Researcher: The target is Superinfection exclusion protein: MKLRVWHIPQVPMKPFIVEVGSVEEGVRMMDALADYDAFQYDNNIKPDYCNANGLQMFDESLTDQDLEDMELDDRWIDWYSECQCYDDPREYLESLKEETTAA

The starting design is a 122-residue nanobody: QVQLQESGGGLVQAGGSLRLSCTTSGFTFRLRTMSWFRQAPGEEREFVGAINLGDGNTYYADSVKGRFTISRDNAKNTFYLQMNSLKTEDTAVYYCAASYISLPSFGSNSNWGQGTQVTVSS

Folding the sequences together gives this model.
């Protein structure tokens, strides 16, 4: 499964894109990028910020008609878990910790 | 395709408040983002703000930050733009837009509502 993070340091602007190897790596990257915006603001490197980010996955099953119907330029969509039970990567990771702890 | 209908525009005095509504219908399954834009005569559409429907986070252009608030009515397919402390430069046609991914679009959308006119008098 291909995963990537998109991060916008100051809405509105083009996103900064980073491919990641796991959901955990994606969450760490999103948090680090957001924390770095705050660090820059707190240290007078920039006058303000309004950031946004999210985790995407590459869905090879989307057809060209699907892309047209959804007005998408490519097959990168919002991440969701394999069981489709989770669409928030942080909730998903927390559920894995609970399973590990209970075992 | 999602269908969008804006409403709530009108004439308001500078310093006043107005609440716009965007009602969604048609294919609303898996909408991830709702956005507001505005366009003054002879200008390009300008991003105003957006809400992520998954986590509820909102984002605003600098020109409206602190004055405008986006909210959602989960019981209905309706999204709001609360506009406070209105200025004459806020005069524009306001449009809502929807997306099936959380990455916001800042003007490349092709599925717009009809718009609602907001006029702010001095």
């Amino acid at each position: 499964m291909k995963l990537r993070v998109w991060h916008i340091p100051q809405v509105p602007m083009k996103p900064f894109i980073v491919e990641v190897g796991s959901v955990e790596e994606g969450v760490r990257m999103m948090d680090a990028l957001a924390d770095y915006d705050a660090f820059q603001y707190d240290n007078n490197i920039k006058p303000d910020y309004c950031n946004a980010n999210g985790l995407q996955m590459f869905d090879e099953s989307l057809t060209d008609q699907d892309l047209e119907d959804m007005e998408l330029d490519d097959r990168w969509i919002d991440w969701y878990s394999e069981c489709q039970c989770y669409d928030d990567p942080r909730e998903y990771l927390e559920s894995l910790k609970e399973e590990t702890t209970a075992a | 395709q999602v269908q969008l209908q804006e409403s709530g525009g009108g004439l308001v005095q500078a310093g006043g408040s107005l609440r716009l509504s965007c009602t969604t219908s048609g294919f609303t399954f898996r909408l991830r983002t709702m956005s507001w834009f505005r366009q003054a005569p002879g200008e390009e559409r300008e991003f105003v703000g957006a809400i992520n429907l998954g986590d509820g986070n909102t984002y605003y252009a600098d020109s409206v930050k602190g004055r405008f608030t986006i909210s959602r009515d989960n019981a209905k397919n309706t999204f709001y733009l609360q506009m406070n402390s209105l200025k004459t430069e806020d005069t524009a046609v306001y449009y809502c837009a929807a997306s099936y991914i959380s990455l916001p679009s800042f003007g490349s959308n092709s599925n717009w509502g009809q718009g609602t006119q907001v006029t702010v008098s001095s």

How does it sit on the target?

Modeller: Every structure and binding effect here comes from computation, with no experiment behind it. Numbering runs sequentially along each chain, without an antibody scheme.

The binder's CDR3 loop makes most of the contacts. Its L103, P104 and F106 cover a hydrophobic target patch of W6, I8, V11, P12, M13 and P15. Its Y100 rests on target M70 and its I101 on target L72 and I77, while S102 and S110 hydrogen-bond to target D78 and E71, respectively. In CDR1, R32 forms salt bridges with target D78 and D87. Framework F47 and CDR2 Y59 both lean on target V11.

Researcher: What do Y100H and I101R in CDR3 do together?

Modeller: Predicted binding is about the same. Histidine keeps the contact with target M70. Arginine retains target L72, loses I77, and adds salt bridges to D73 and D74 and hydrogen bonds to the D74 and W76 backbones. These additions bring no net benefit, so the start remains the current lead.

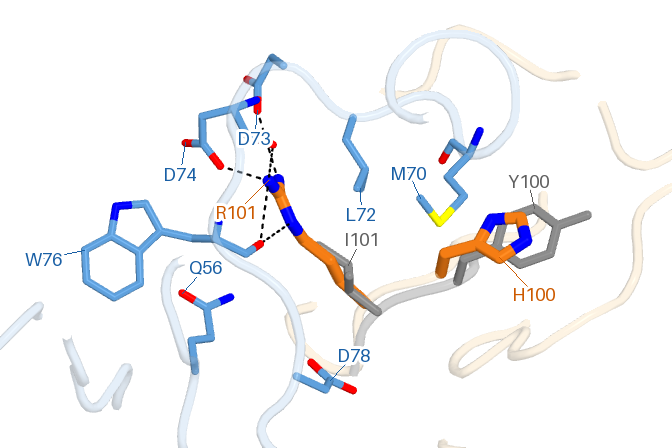
Y100H and I101R near target M70, L72, D73 and D74, with old side chains gray, new ones orange and target residues blue. Each close-up shows one of several predicted models, with close polar atoms joined by dashes; a bond that most other predictions lack is treated as absent in the text.

Researcher: And S102H?

Modeller: That variant is expected to be a far weaker binder. Serine hydrogen-bonds to target D78 through both backbone and side chain. With histidine, no reliable pose emerges, perhaps because the ring cannot fit where the hydroxyl sits.

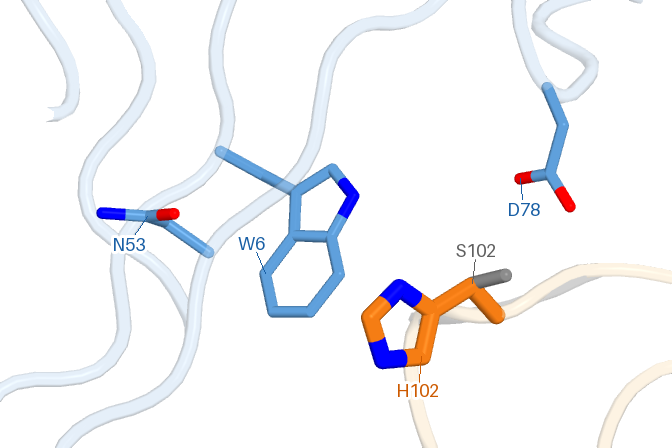
S102H near target W6, N53 and D78.

Researcher: What about I101Y with L103I?

Modeller: A much weaker binder is expected. The original residues touch target L72 and I77, and W6 and P15, respectively, but the variant cannot be placed with confidence. Tyrosine's bulk or isoleucine's different branching could be responsible.

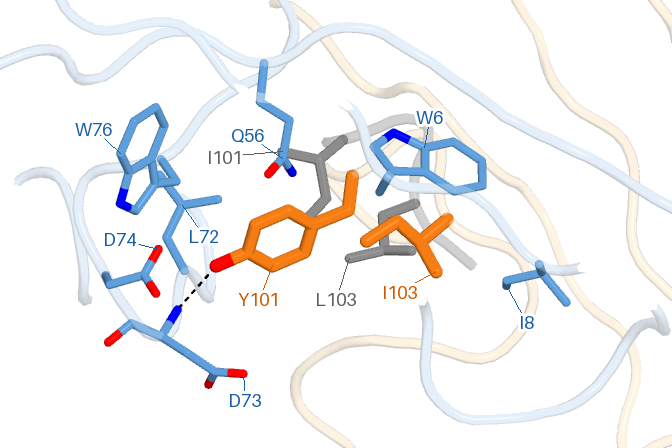
I101Y and L103I near target W6, I8, L72 and W76.

Researcher: Suppose R32L is paired with F106V.

Modeller: Predicted binding falls sharply, and the pose is uncertain. Leucine cannot form arginine's salt bridges, and valine offers the hydrophobic patch less surface than phenylalanine. Either loss might matter.

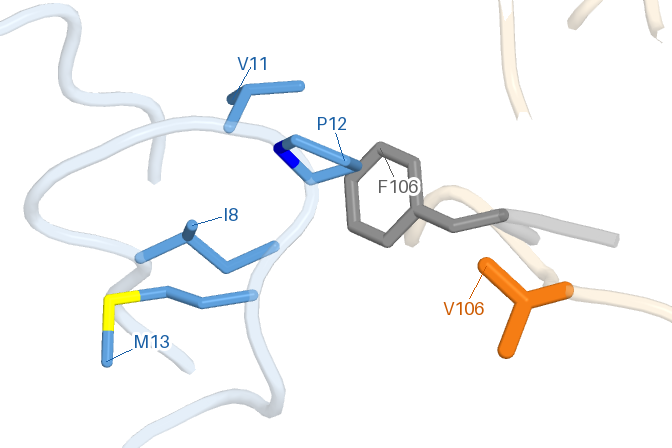
F106V near target I8, V11, P12 and M13.

Researcher: How do L103V and F106M fare?

Modeller: This variant is expected to be a stronger binder and becomes the current lead. Valine keeps target W6 but releases P15. Methionine lies against target M13 and K14, where phenylalanine covered I8, V11, P12 and M13, and binder P104 gains target V11. A shorter side chain and a more flexible one may help the loop settle.

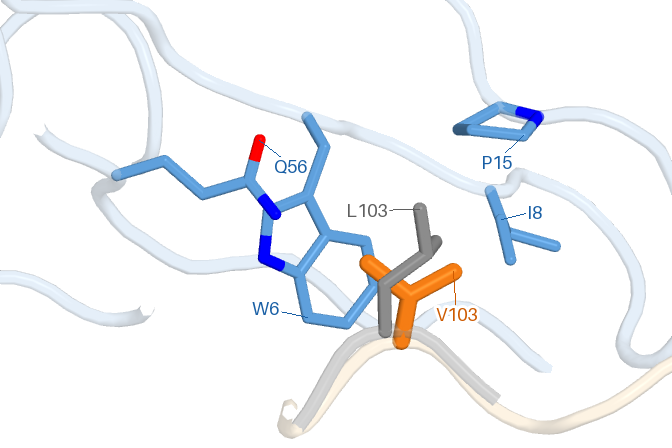
L103V near target W6, I8 and P15.

Researcher: What happens with N111Y, further along CDR3?

Modeller: The prediction is a stronger binder, so the swap is carried forward. Asparagine makes a backbone hydrogen bond to target E71; tyrosine lies against M70 and E71 and bonds to the D69 backbone. Binder N109 also engages target D73, although I101 loosens from target L72 and S110 loses its bonds to E71. A ring that offers both packing and a hydroxyl probably outweighs those losses.

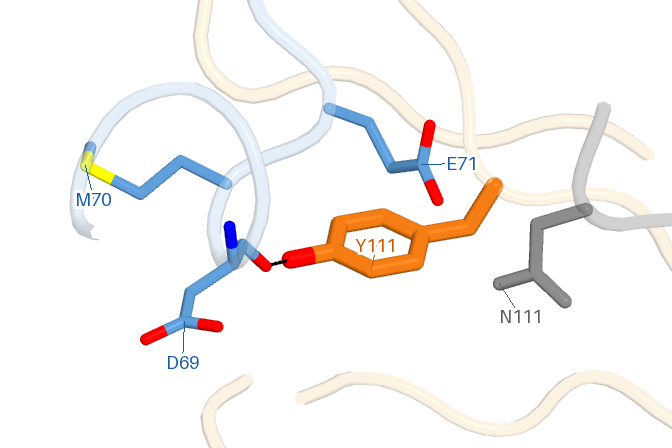
N111Y beside target D69, M70 and E71.

Researcher: And I101M on that background?

Modeller: It is expected to be a weaker binder. Isoleucine now only grazes the target, whereas methionine presses against L72 and I77. Binder N109 loses its packing with target D73, and ordering a flexible side chain may carry a cost, but the contacts give no clear explanation.

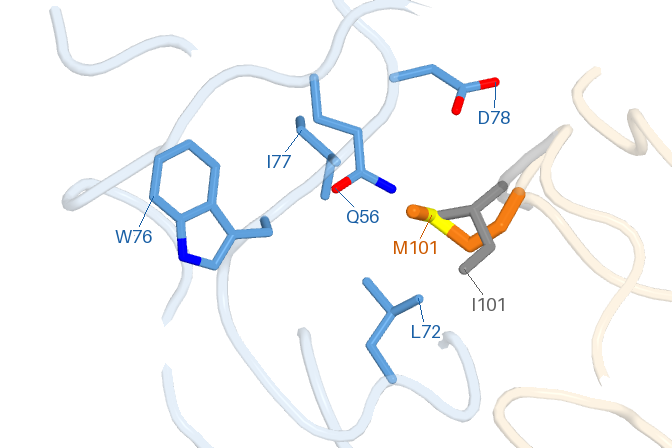
I101M near target L72, W76 and I77.

Researcher: What of S102N with S110E?

Modeller: Expect a far weaker binder, with no dependable pose. Asparagine may disrupt serine's bonds to target D78, while glutamate puts a negative charge where S110 skims the acidic target E71. The two effects cannot be separated.

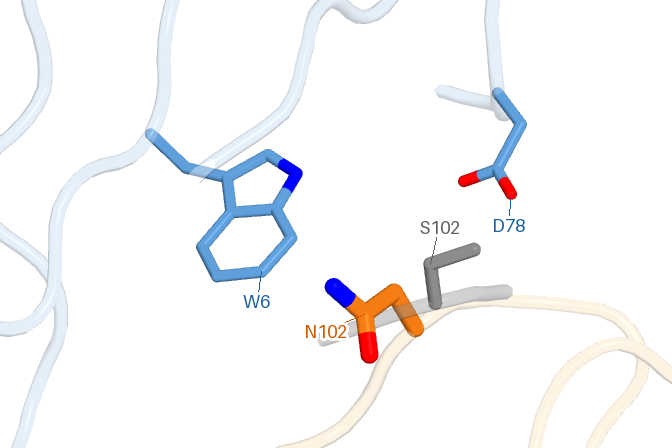
S102N near target W6 and D78, with the variant laid onto the earlier design's pose.

Researcher: How about T33L in CDR1 with S105T in CDR3?

Modeller: The pair is expected to give a stronger binder, and both swaps join the current lead. Position 33 has no steady target contact before or after, and T105 only brushes target P12, against which serine packed. However, binder I101 regains target L72 and V103 reaches target P15. The benefit may be indirect, through loop shape, and neither swap can take sole credit.

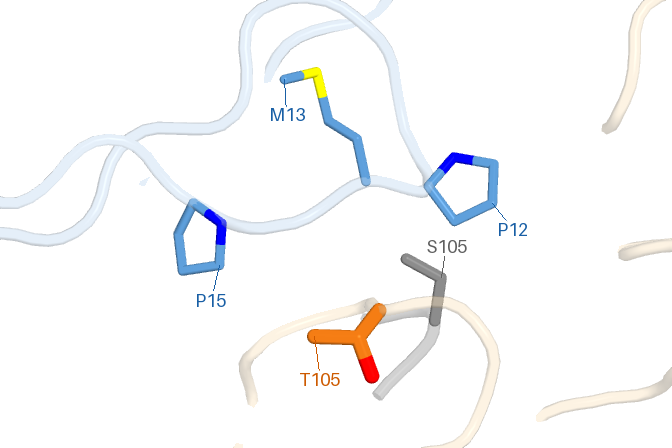
S105T near target P12, M13 and P15.

Researcher: What follows from I101N and M106W?

Modeller: Modelled binding is much weaker. Tryptophan adds target M13 to the P12 contact that methionine now makes, but polar asparagine scarcely reaches target L72, and binder N109 slips off L72 too. Losing that hydrophobic packing is one plausible cause; tryptophan's bulk is another.

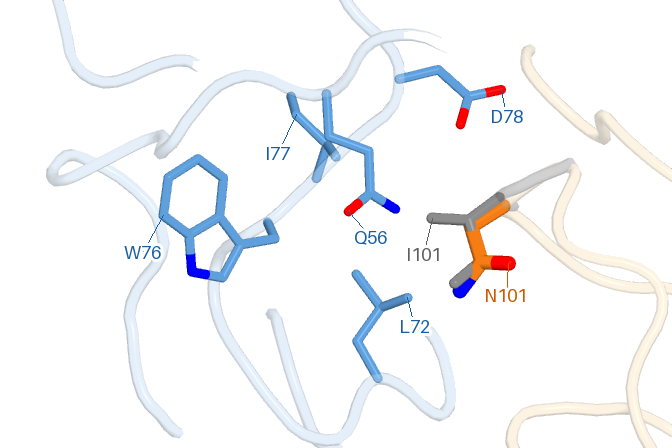
I101N near target L72, W76 and D78.

Researcher: And Y100E with I101W?

Modeller: This is expected to be a far weaker binder, and its placement is unresolved. Glutamate seems a poor substitute for a ring against target M70, and tryptophan may be too large for isoleucine's place beside target L72.

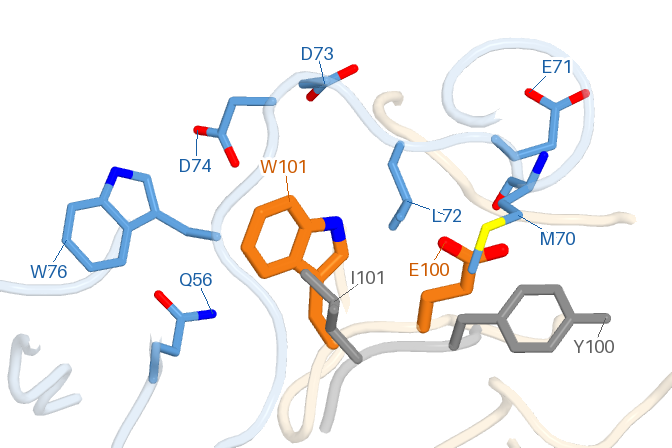
Y100E and I101W near target M70 and L72, with the variant laid onto the earlier design's pose.

Researcher: What does V103L, restoring the starting residue, do?

Modeller: A much weaker binder is predicted. Leucine keeps valine's contacts with target W6 and P15 and adds I8, so lost contacts are not the explanation. Its extra length may strain the loop's fit. This single swap supports valine at 103, at least in the current lead.

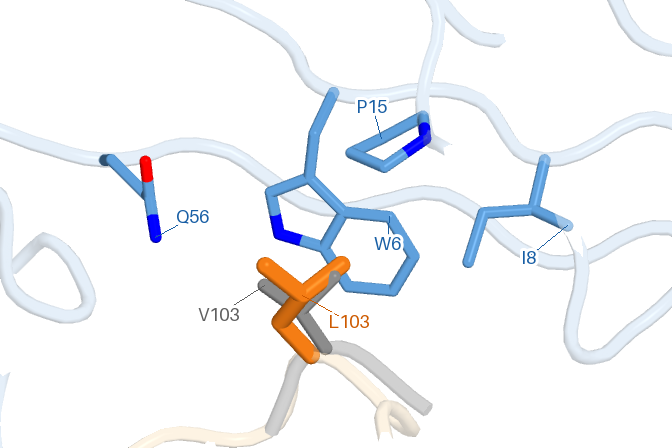
V103L against target W6, I8 and P15.

Researcher: Suppose S102G comes with V103F.

Modeller: Expected binding drops steeply, and no pose is trustworthy. Glycine removes the hydroxyl that bonds to target D78, while phenylalanine may crowd valine's space against target W6 and P15.

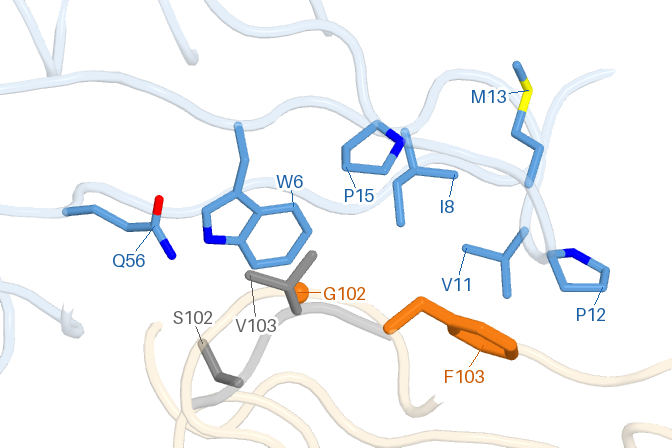
S102G and V103F near target W6, I8 and P15.

Researcher: How do R32H and Y100H compare?

Modeller: The variant is expected to bind about as well, so the current lead stays. H32 trades the salt bridges to target D78 and D87 for a hydrogen bond and packing with D78, and H100 still rests on target M70. A polar contact at 32 can apparently stand in for the charge pairs.

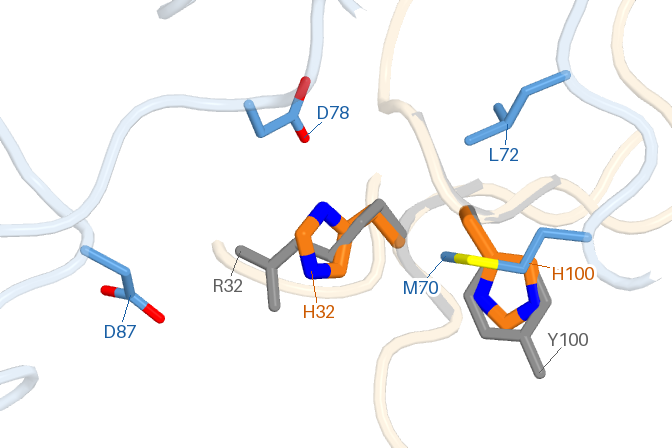
R32H and Y100H near target M70, D78 and D87.

Researcher: What about I101T alone?

Modeller: It is expected to be a much weaker binder. The smaller, more polar threonine only skims target L72, and binder N109 loses both L72 and its bond to the target D73 backbone. Binder T105 and S110 gain hydrogen bonds to the target backbone, but these seem unable to compensate.

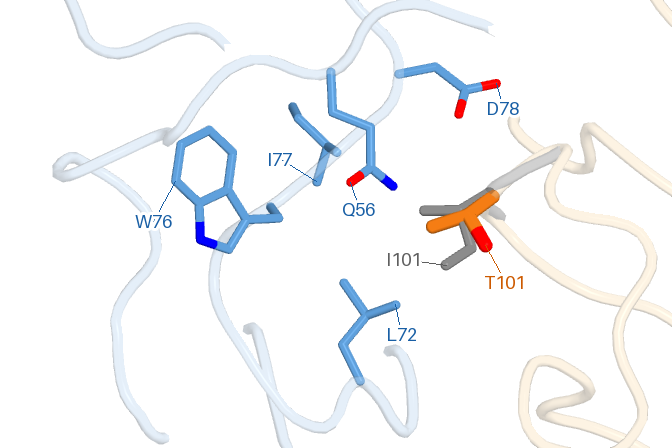
I101T near target Q56, L72 and W76.

Researcher: And R32G with S110E?

Modeller: The prediction is a far weaker binder. Glycine gives up both salt bridges and, unlike histidine, offers almost nothing in return. Glutamate, like serine, hardly meets target E71, though it brings a like charge nearby. Binder N109 also loses target L72. Either swap could contribute.

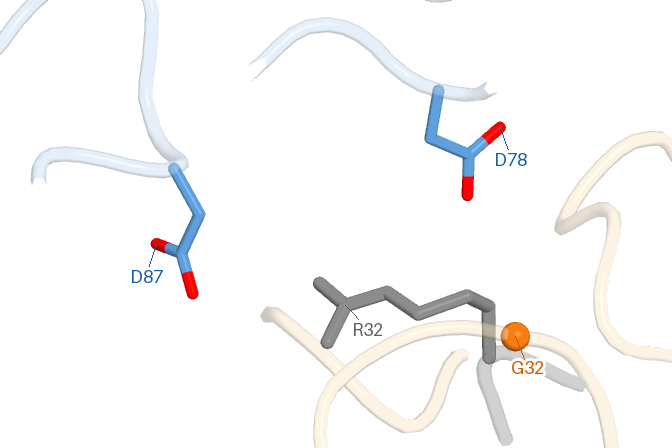
R32G near target D78 and D87.

Researcher: What do Y100H and S110M give?

Modeller: Predicted binding is essentially unchanged, and neither swap is kept. Histidine again preserves the contact with target M70, while methionine stays as marginal to target E71 as serine. Binder N109 shifts its hydrogen bond from the backbone of target D73 to the side chain.

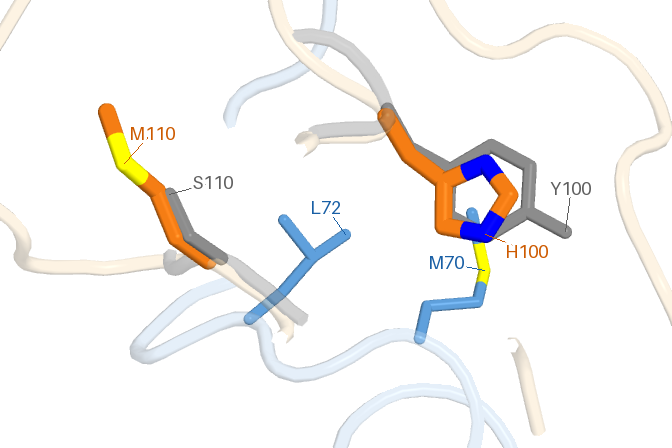
Y100H and S110M with target M70 and L72.

Researcher: How does S102D fare?

Modeller: A far weaker binder is expected, without a credible pose. Aspartate replaces the hydroxyl that bonds to target D78 with a carboxylate, and the two acids probably repel.

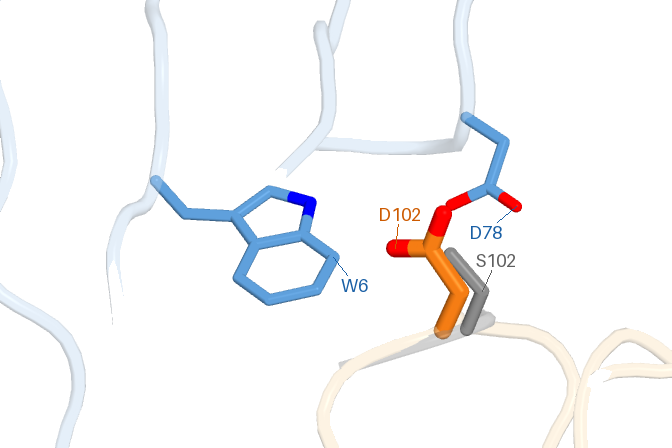
S102D near target W6 and D78, with the variant laid onto the earlier design's pose.

Researcher: And S102T with N109S?

Modeller: That variant is expected to be a much weaker binder. Threonine keeps both bonds to target D78 and adds packing, but S109 loses asparagine's hold on target L72 and D73. Binder I101, V103 and M106 also lose target L72, P15 and P12, respectively. Either the added methyl or the shorter residue at 109 may displace the loop.

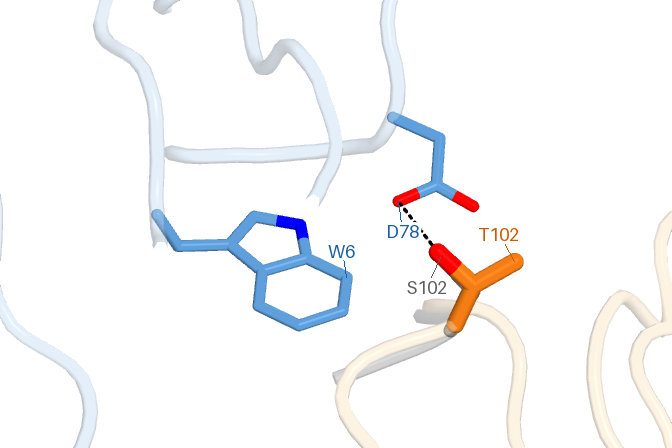
S102T beside target W6 and D78.

Researcher: Which design comes out best overall?

Modeller: The one carrying T33L, L103V, S105T, F106M and N111Y. It is expected to be a far stronger binder than the start, and its interface is modelled with confidence.

Its sequence is: QVQLQESGGGLVQAGGSLRLSCTTSGFTFRLRLMSWFRQAPGEEREFVGAINLGDGNTYYADSVKGRFTISRDNAKNTFYLQMNSLKTEDTAVYYCAASYISVPTMGSNSYWGQGTQVTVSS

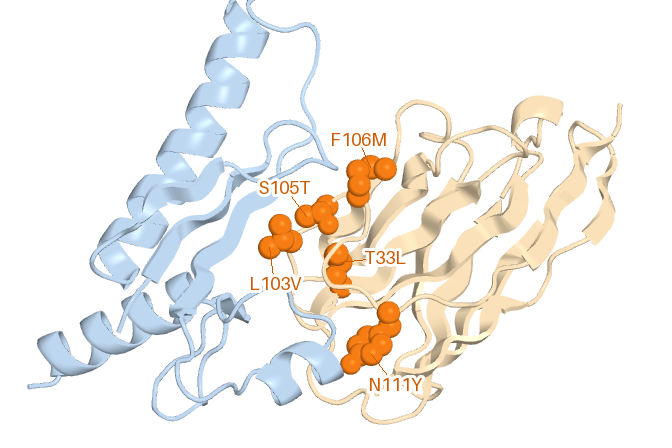
The whole final complex, with the target pale blue, the binder pale orange and side chains that differ from the start as orange spheres.

Researcher: So what does this target want from a binder?

Modeller: The predictions favor a closely fitted CDR3. On the hydrophobic patch, they favor compact V103 against target W6 and P15, alongside P104 on W6, I8 and V11 and M106 on P12. Binder F47 and Y59 also cover this patch but, like P104, are never varied.

Along the target's acidic stretch, they favor isoleucine at 101 against L72, asparagine at 109 beside L72 and D73, and tyrosine at 111 across D69, M70 and E71. Tyrosine or histidine at 100 suits target M70. Target D78 appears to want serine at 102 and a side chain at 32 that can bond to it, arginine or histidine. Binder L33 and T105 are favored as a pair, perhaps for shaping the loop.

The predictions argue against bulky or acidic residues at 102, anything larger than valine at 103, and small polar residues or methionine at 101. Aromatics at 101, glutamate at 100 or 110, and glycine or leucine at 32 also look unfavorable, though only from paired swaps. Fit appears to matter more than added contacts.